A nanobody against ribonuclease Sa3: reading an interface one edit at a time

Target, the guanyl-specific ribonuclease Sa3 from Bacteria: MGTVRESRLPVEARRTLVLIDKGGPFPYAKDGVVFGNFEGHLPKHRRGYYHEYTVSTPGSHDRGARRMVTGQGGEIYYTDDHYNSFRAVLR
Binder, the starting nanobody (VHH): QVQLVESGGGLVQAGGSLRLSCAASGRTFSINAMGWFRQAPGKERDIVAAINRDRDTTYYADSVKGRFTISRDNAKNTVYLQMNSLKPEDTAVYYCNAYVKFKRTGQIERSWGQGTQVTVSS

Computed backbone of the complex, before any changes:
Amino acid sequence: MGTVRESRLPVEARRTLVLIDKGGPFPYAKDGVVFGNFEGHLPKHRRGYYHEYTVSTPGSHDRGARRMVTGQGGEIYYTDDHYNSFRAVLR
Amino acid sequence: QVQLVESGGGLVQAGGSLRLSCAASGRTFSINAMGWFRQAPGKERDIVAAINRDRDTTYYADSVKGRFTISRDNAKNTVYLQMNSLKPEDTAVYYCNAYVKFKRTGQIERSWGQGTQVTVSS
Repeated sequence: MGTVRESRLPVEARRTLVLIDKGGPFPYAKDGVVFGNFEGHLPKHRRGYYHEYTVSTPGSHDRGARRMVTGQGGEIYYTDDHYNSFRAVLR
Repeated sequence: QVQLVESGGGLVQAGGSLRLSCAASGRTFSINAMGWFRQAPGKERDIVAAINRDRDTTYYADSVKGRFTISRDNAKNTVYLQMNSLKPEDTAVYYCNAYVKFKRTGQIERSWGQGTQVTVSS
């Protein structure tokens, strides 16, 4: 799995991380839901280990394809292709 | 788990006012952010207003700015939405929302109320 430094993330992704650090509020009704990892792109864990958050896409009418996924060990993953691939975020 | 109970919804004439309340119970000393979403028939559940724990950051959807005011009483673990100058377009089920961030894991649990109907007649 590739990596990306937090400072290299898009500004919208960095803003999402600030909200995650503060515990909200989040702008989308689905922000904070369990991420199932059914395709197994992330390390395997039981259901409830991962939660997902929308990274807003400028100009988009919907949630777009960008997400932040957090794990219970403090892991942070970023996708910009609707869960097809992830990069681990280095803080 | 945080349990949320909304109150204050109902039928009101256009131009009228309502005040929604949402009381939290359970792990209420750890509540981070609270807010209100609404869902009209055939639409997605959209944010209306939100407020952080310290009450120094508020958010309002553009459609309600200047008419709605969010506030919270941390001693009562209650969030309020004062809705003035109501319009038929404000007709929706209003849902209270709260977030708890767990220090041990850093995970954020969100909770929803059951919703309260607001109907604004012309």

Residues are numbered sequentially along each chain as shown, not by an antibody scheme. Every structure here is modelled, and every verdict on binding is a prediction drawn from a computed score of the interface; nothing has been measured.

The site on the target is mostly loop. It runs from the end of a helix (Val18 to Lys22) through Gly23, Gly24, Pro25, Phe26, Pro27, Tyr28, Ala29, Lys30, Asp31 and Gly32, with Gly48, His51, Tyr53 and Gln72 alongside. It offers exposed backbone, a few greasy surfaces and some charge.

In the starting binder, Asn32 hydrogen-bonds to the backbone of target Lys22, and Ala33 and Ala50 sit against Pro25. In CDR3, Tyr99 rests on Phe26, while Lys101 bonds to the backbone of Ile20 and Asp21. Gln107 bonds to the backbone of Tyr49 and Gly71, Ile108 fills a space between Ile20, Gly23, Phe26 and Tyr53, and Arg110 bonds to the backbone of Ala29 and Asp31. Framework residues Phe37, Arg45, Ile47 and Trp112 cover Pro27 to Ala29.

Each mutant below is compared with the template, meaning the best design so far. A mutant that beats the template replaces it, with all its edits. Try to guess each answer before reading it.

Is binding lost with Y99F + Q107S?
Prediction: Yes, binding declines by a large margin, and the template stays. Phe99 still rests on target Phe26 and also reaches Asp31. Ser107 loses the bonds to the Tyr49 and Gly71 backbone and only grazes His51 and Gln72. Lys101 also loses several contacts. Serine is probably too small to replace glutamine here.

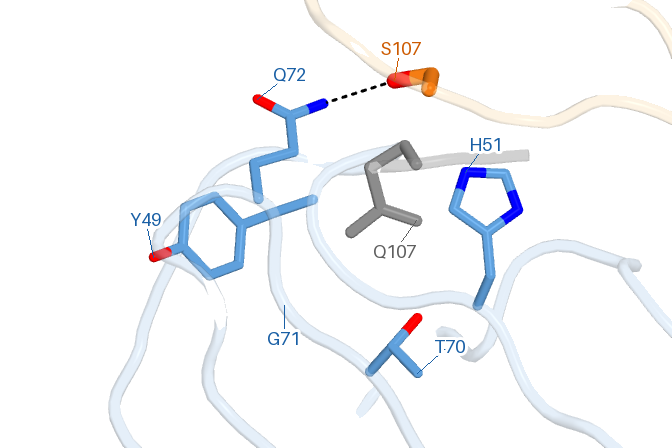
Close-up of Q107S, with target residues Tyr49, His51, Thr70, Gly71 and Gln72 in blue, the old side chain in gray and the new one in orange. In every panel, a dashed line is a polar contact in that particular model; the text follows the consensus of the predictions, so the two can differ.

Would the R55E + F102L + R104G mutant be a stronger or a weaker candidate for binding the target?
Prediction: Weaker, it seems, and by a lot; the template is unchanged. None of the three positions, in CDR2 and CDR3, has a lasting contact with the target before or after the edits. The contacts therefore don't explain the drop.

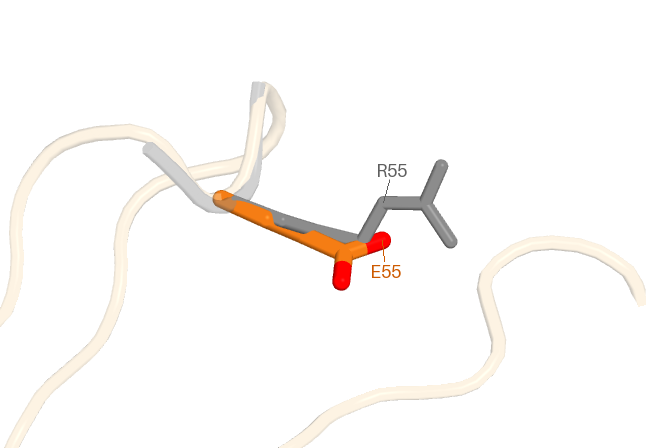
Close-up of R55E, with no target residue near enough to be drawn.

Might the Y99G + K101L mutant be expected to bind the target more poorly?
Prediction: Yes, much poorer binding is expected, and the template stays. Gly99 no longer touches Phe26, and Leu101 loses the bonds to the Ile20 and Asp21 backbone along with its contacts on Asp21 and Gly23. A new bond from Thr57 to Lys22 doesn't make up for this. A likely reason is that leucine can neither hydrogen-bond nor carry lysine's charge.

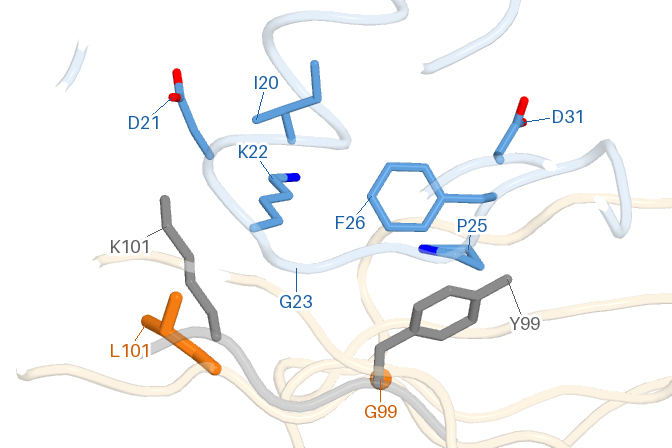
Close-up of K101L and Y99G, with target residues Ile20, Asp21, Lys22, Gly23, Pro25, Phe26 and Asp31.

Is binding lost with A33L + R110V?
Prediction: Yes, binding declines, so neither edit is kept. Leu33, in CDR1, holds the same neighbours as alanine did, Gly24 and Pro25. Val110 gives up arginine's bonds to the Ala29 and Asp31 backbone and merely skims Asp31 and Gly32. The loss of a polar, charged side chain at 110 may be the larger cost, though the pair was tried together.

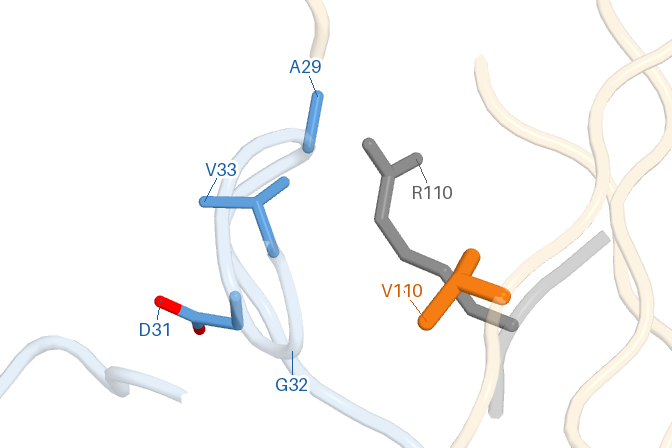
Close-up of R110V, with target residues Ala29, Asp31, Gly32 and Val33.

Would the Q107Y + I108H mutant be a stronger or a weaker candidate?
Prediction: Weaker, it seems, and the template holds. Tyr107 keeps His51 but drops Gln72 and both backbone bonds. His108 gains a bond to Tyr53 but gives up isoleucine's contacts with Ile20, Gly23 and Phe26. Polar histidine probably suits this greasy pocket less well.

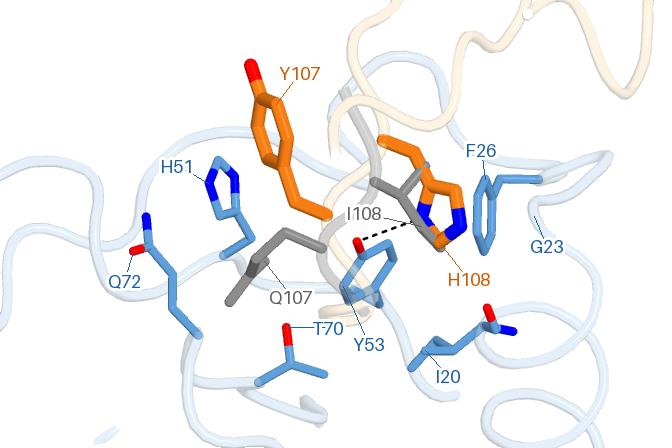
Close-up of I108H and Q107Y, with target residues Ile20, Gly23, Phe26, His51, Tyr53, Thr70 and Gln72.

Might Y99W + Q107I be expected to weaken binding?
Prediction: Yes, much poorer binding is expected, and the template stays. Trp99 covers more of the target, adding Asp31 and Gly32 to Phe26. Ile107 keeps Gln72 but not the backbone bonds, and Lys101 loses its bond to Ile20 and its contacts on Asp21 and Gly23. Bulky tryptophan may disturb its neighbours, but the two edits can't be separated.

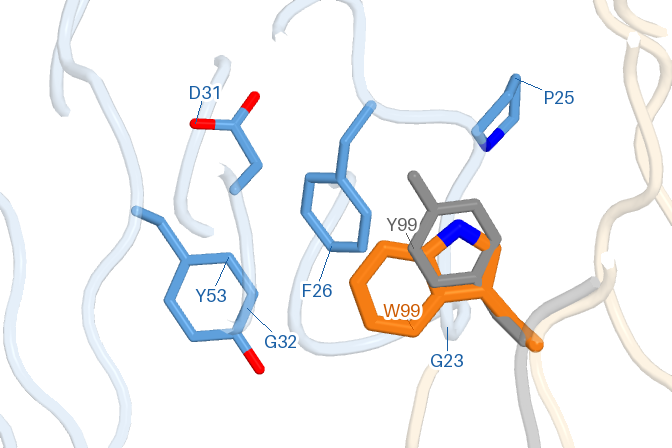
Close-up of Y99W, with target residues Gly23, Pro25, Phe26, Asp31, Gly32 and Tyr53.

Is binding lost with N52Q + F102K?
Prediction: No, it's gained, and this mutant becomes the template, carrying Gln52 and Lys102. In CDR2, Asn52 only brushed Pro25; Gln52 rests on it and bonds to the Gly24 backbone. Position 102 touches nothing on the target in either form. Glutamine's extra length is a plausible reason, though F102K might contribute in a way the contacts don't show.

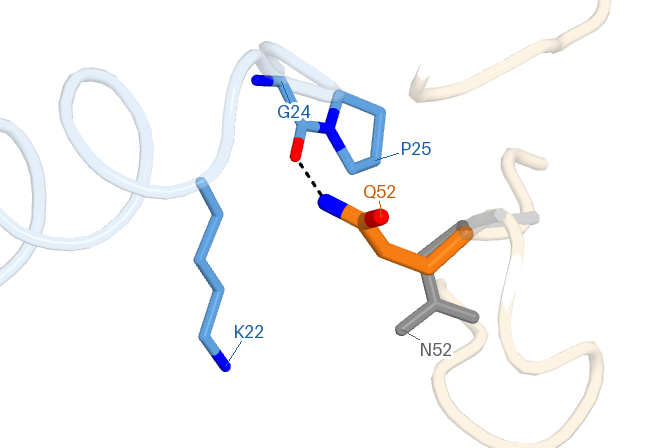
Close-up of N52Q, with target residues Lys22, Gly24 and Pro25.

Would the Y99H + V100N + Q107I mutant be a stronger or a weaker candidate?
Prediction: Neither; it seems about equivalent, so the template stays. His99 keeps Pro25 and Phe26, adds Gly24 and bonds to the Phe26 backbone. Ile107 loses glutamine's bonds to Thr70 and the Tyr49 backbone but still rests on His51 and Gln72. Position 100 makes no lasting contact. Gains at 99 may offset losses at 107.

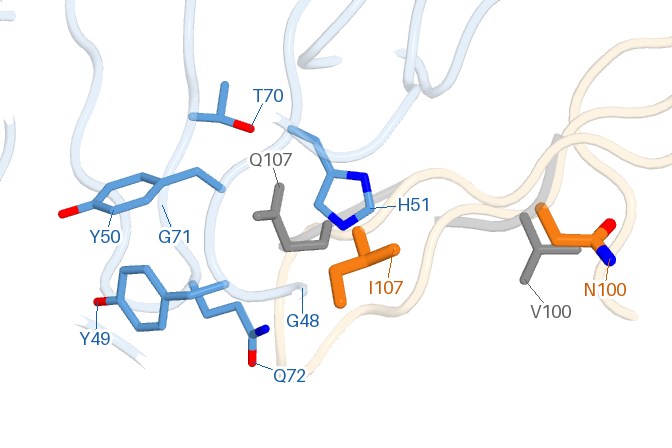
Close-up of Q107I and V100N, with target residues Gly48, Tyr49, Tyr50, His51, Thr70, Gly71 and Gln72.

Might the A50S + Q107N + I108L mutant be expected to bind more poorly?
Prediction: Yes, much poorer binding is expected, and the template is kept. In the template, Ala50 meets Pro25, Gln107 bonds around Tyr49 and Thr70, and Ile108 sits among Ile20, Gly23 and Phe26. The model of the mutant is too uncertain to show what replaces these contacts, so no edit can be singled out.

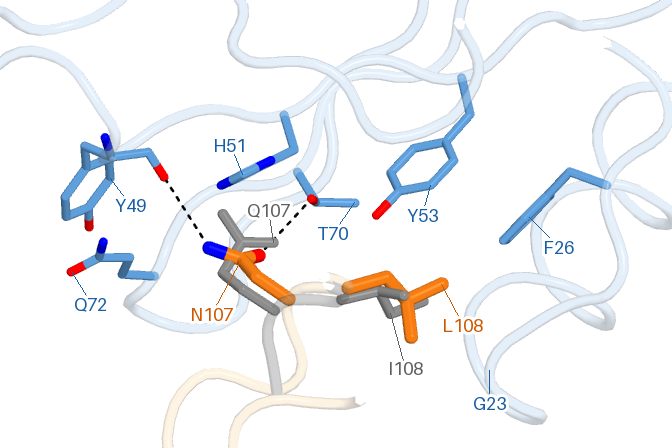
Close-up of I108L and Q107N, with target residues Gly23, Phe26, Tyr49, His51, Tyr53, Thr70 and Gln72.

Is binding lost with Y99S + Q107I?
Prediction: No, it's gained, and the template now carries Ser99 and Ile107 as well. Ser99 gives up Pro25 and Phe26 for a bond to the Gly23 backbone. Ile107 gives up its polar bonds yet stays on His51 and Gln72. Arg110 gains bonds to the Phe26 and Tyr28 backbone, which may help pay for the losses.

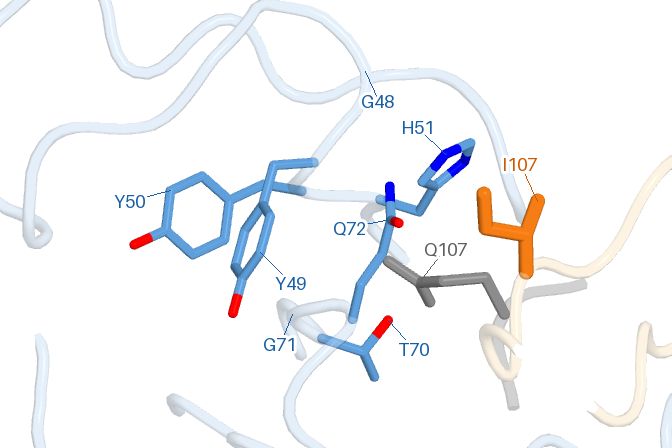
Close-up of Q107I, with target residues Gly48, Tyr49, Tyr50, His51, Thr70, Gly71 and Gln72.

Would the D54T + S99H mutant be a stronger or a weaker candidate?
Prediction: Weaker, it seems, and the template stays. His99 trades serine's bond to Gly23 for contacts with Gly24, Pro25 and Phe26 and a bond to the Phe26 backbone. Position 54 has no lasting contact either way. However, Asn32 and Gln52 lose their bonds to the Lys22 backbone, and Arg110 loses its bond to Phe26. Those lost bonds may outweigh the gains at 99.

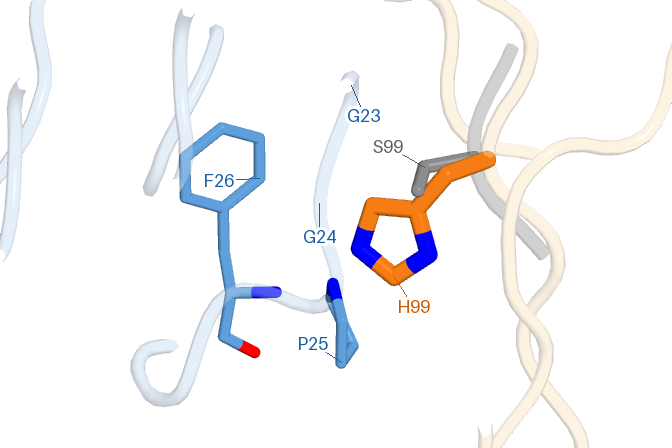
Close-up of S99H, with target residues Gly23, Gly24, Pro25 and Phe26.

Might A50W + Q52D + T105S be expected to weaken binding?
Prediction: Yes, much poorer binding is expected, and none of the three is kept. Trp50 still meets Pro25, and Ser105 still meets Gln72. Asp52 forms a salt bridge with Lys22 but loses glutamine's bonds to the Lys22 and Gly24 backbone and its contact with Pro25. Tryptophan, far larger than alanine, may also crowd position 50.

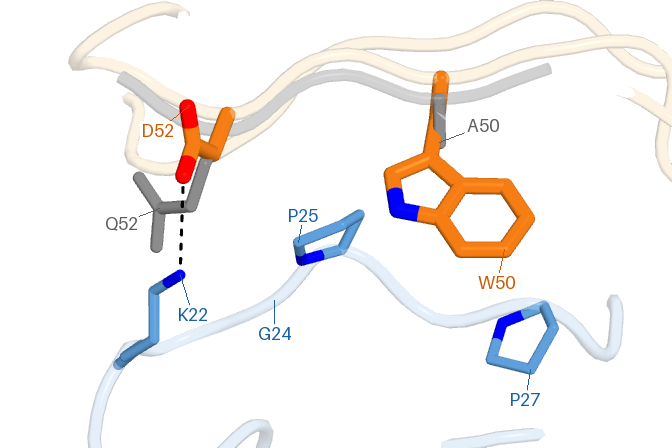
Close-up of Q52D and A50W, with target residues Lys22, Gly24, Pro25 and Pro27.

Is binding lost with F29P + T57I + S99H?
Prediction: No, it's gained, and the template takes on Pro29, Ile57 and His99. Thr57 had only skimmed Lys22; Ile57 covers Leu19, Lys22 and Pro25. Nearby, Asp56 forms a salt bridge with Lys22. His99 again meets Gly24, Pro25 and Phe26, while position 29 touches nothing. Ile57's greasy surface is a likely contributor, but no single edit can be credited.

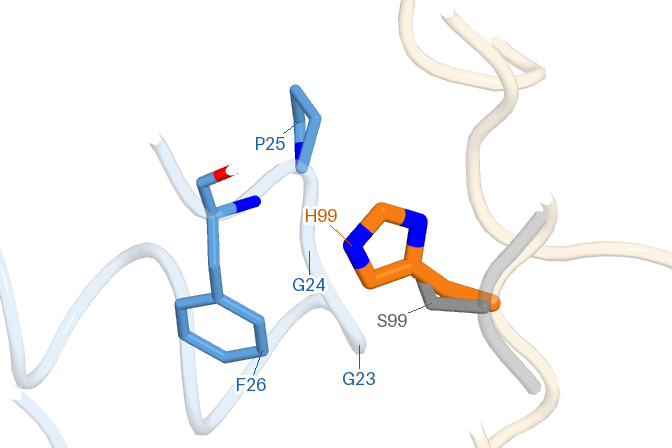
Close-up of S99H, with target residues Gly23, Gly24, Pro25 and Phe26.

Would the A50I + T105S mutant be a stronger or a weaker candidate?
Prediction: Weaker, it seems, and by a lot; the template stays. Ile50 still meets Pro25, but Ser105 has little hold on Gln72. Around them, the Asp56 salt bridge with Lys22 disappears, Ile57 leaves Leu19 and Phe37 leaves Tyr28. Isoleucine's extra bulk may push neighbours out of place.

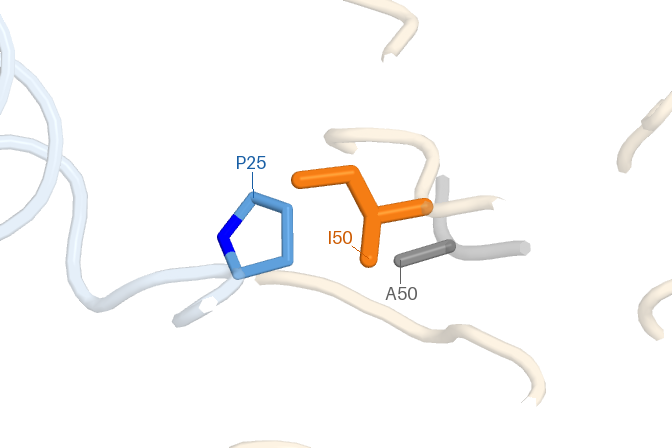
Close-up of A50I, with target residue Pro25.

Might the K101R + I108S mutant be expected to bind more poorly?
Prediction: Yes, much poorer binding is expected, and the template is unchanged. Arg101 keeps the bond to the Asp21 backbone but loses the one to Ile20 and the contact with Gly23. Ser108 bonds to the Gly23 backbone but abandons Ile20, Phe26 and Tyr53. Small, polar serine probably can't fill isoleucine's greasy space.

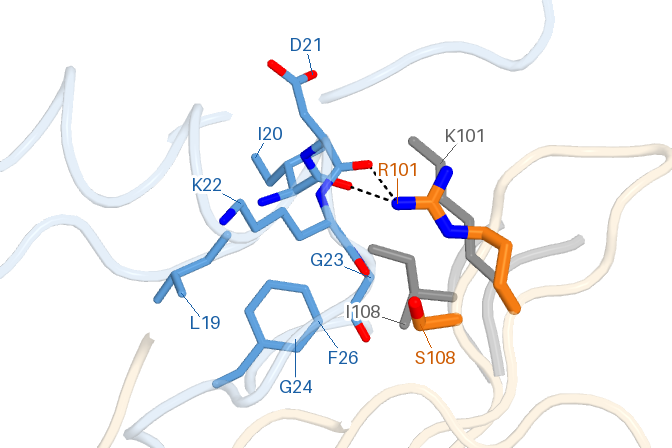
Close-up of I108S and K101R, with target residues Leu19, Ile20, Asp21, Lys22, Gly23, Gly24 and Phe26.

Is binding lost with I57S + R110F?
Prediction: Yes, binding declines by a large margin, and the template stays. Ser57 keeps only a faint touch on Lys22, and the Asp56 salt bridge goes. Phe110 swaps arginine's bonds to the Tyr28 and Asp31 backbone for contacts with Gly32 and Val33. Both edits remove something that fits: greasy surface at 57, hydrogen bonding at 110.

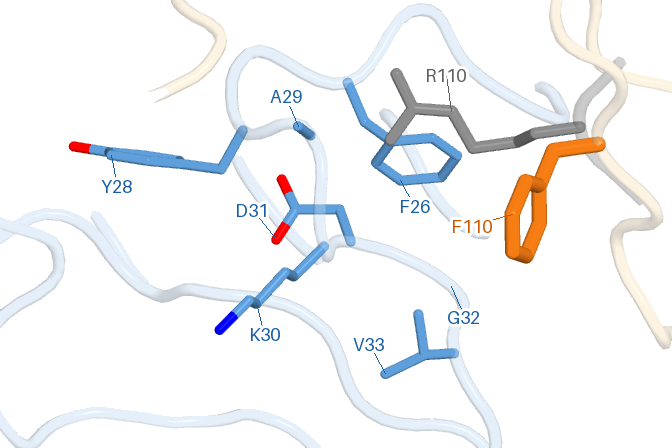
Close-up of R110F, with target residues Phe26, Tyr28, Ala29, Lys30, Asp31, Gly32 and Val33.

Would the A50W + I107R + R110L mutant be a stronger or a weaker candidate?
Prediction: Weaker, it seems, again by a lot, and the template holds. It had Ala50 on Pro25, Ile107 on His51 and Gln72, and Arg110 bonded to the Tyr28 and Asp31 backbone. The mutant's modelled placement is too unsure to read new contacts, so the cause can't be assigned.

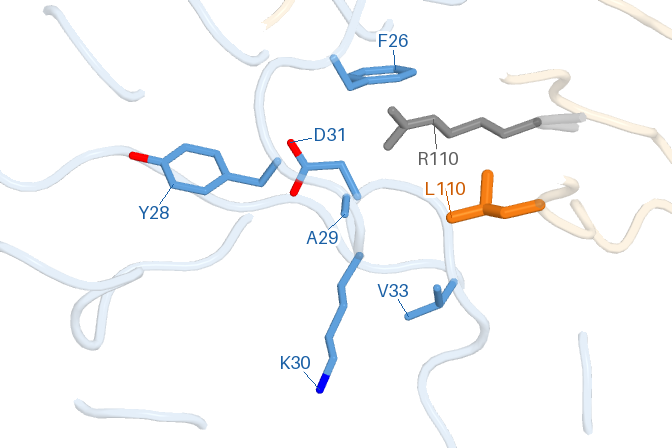
Close-up of R110L, with target residues Phe26, Tyr28, Ala29, Lys30, Asp31 and Val33.

Might Q52T + K101I be expected to weaken binding?
Prediction: Yes, much poorer binding is expected, and the template stays. Thr52 loses Lys22 and has only a slight touch on Pro25. Ile101 still meets Gly23 but makes no bonds to the Ile20 and Asp21 backbone, and the Asp56 salt bridge is lost. Isoleucine, like leucine earlier, can't supply lysine's charge or hydrogen bonds.

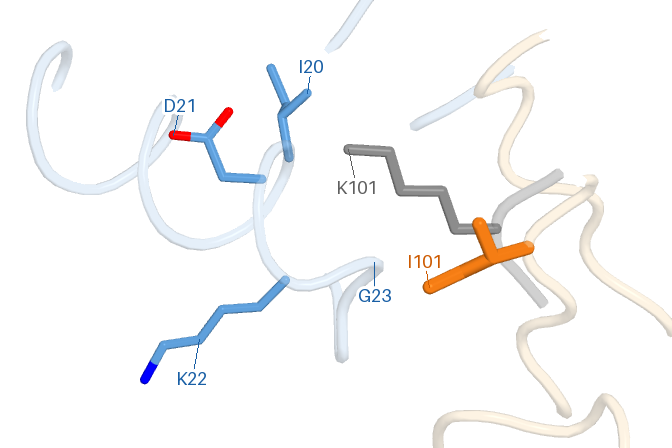
Close-up of K101I, with target residues Ile20, Asp21, Lys22 and Gly23.

The best design overall is therefore the F29P + T57I + S99H mutant, which also carries N52Q, F102K and Q107I from earlier rounds. It is predicted to be a far stronger candidate than the starting binder, and its modelled interface is confident.

Final binder: QVQLVESGGGLVQAGGSLRLSCAASGRTPSINAMGWFRQAPGKERDIVAAIQRDRDITYYADSVKGRFTISRDNAKNTVYLQMNSLKPEDTAVYYCNAHVKKKRTGIIERSWGQGTQVTVSS

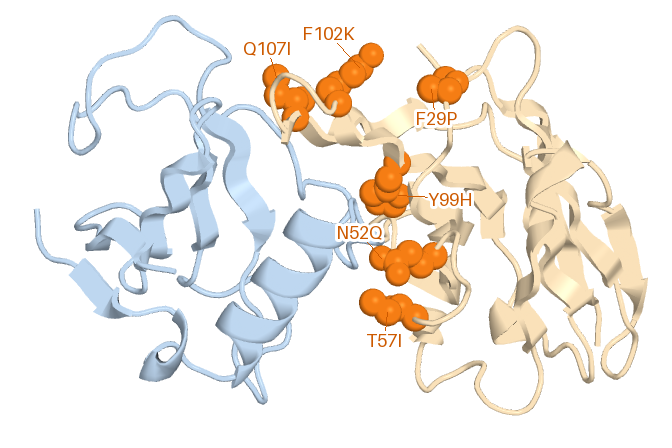
The whole final complex, with the target in pale blue, the binder in pale orange and the side chains that differ from the start as orange spheres.

What does this target want from a binder? The predictions favor the following, with the caution that every edit was tried in company.

Keep Lys101, whose side chain bonds to the Ile20 and Asp21 backbone; leucine, isoleucine and even arginine all appeared in much weaker mutants. Keep Arg110 for its backbone bonds around Tyr28 to Asp31, since valine, phenylalanine and leucine all came with losses. Keep a greasy isoleucine at 108, where histidine, serine and leucine fared worse, though the leucine case is hard to read.

Keep position 50 small. Tryptophan and isoleucine went with large losses, but so did serine, so size can't be the whole story. At 52, glutamine is favored over asparagine, aspartate or threonine. At 57, isoleucine gives useful greasy cover near Lys22, with Asp56 supplying the opposite charge.

Positions 99 and 107 depend on their surroundings. Serine and histidine at 99 both appear in improved designs, yet histidine also appears in a weaker one. Isoleucine at 107 was part of a poor mutant, a neutral one and an improved one, while serine, tyrosine, asparagine and arginine appeared only in weaker mutants.

Finally, avoid trading backbone hydrogen bonds for bulk alone, and don't assume that residues away from the target are free to change: R55E + F102L + R104G touched nothing and was still predicted to be much weaker.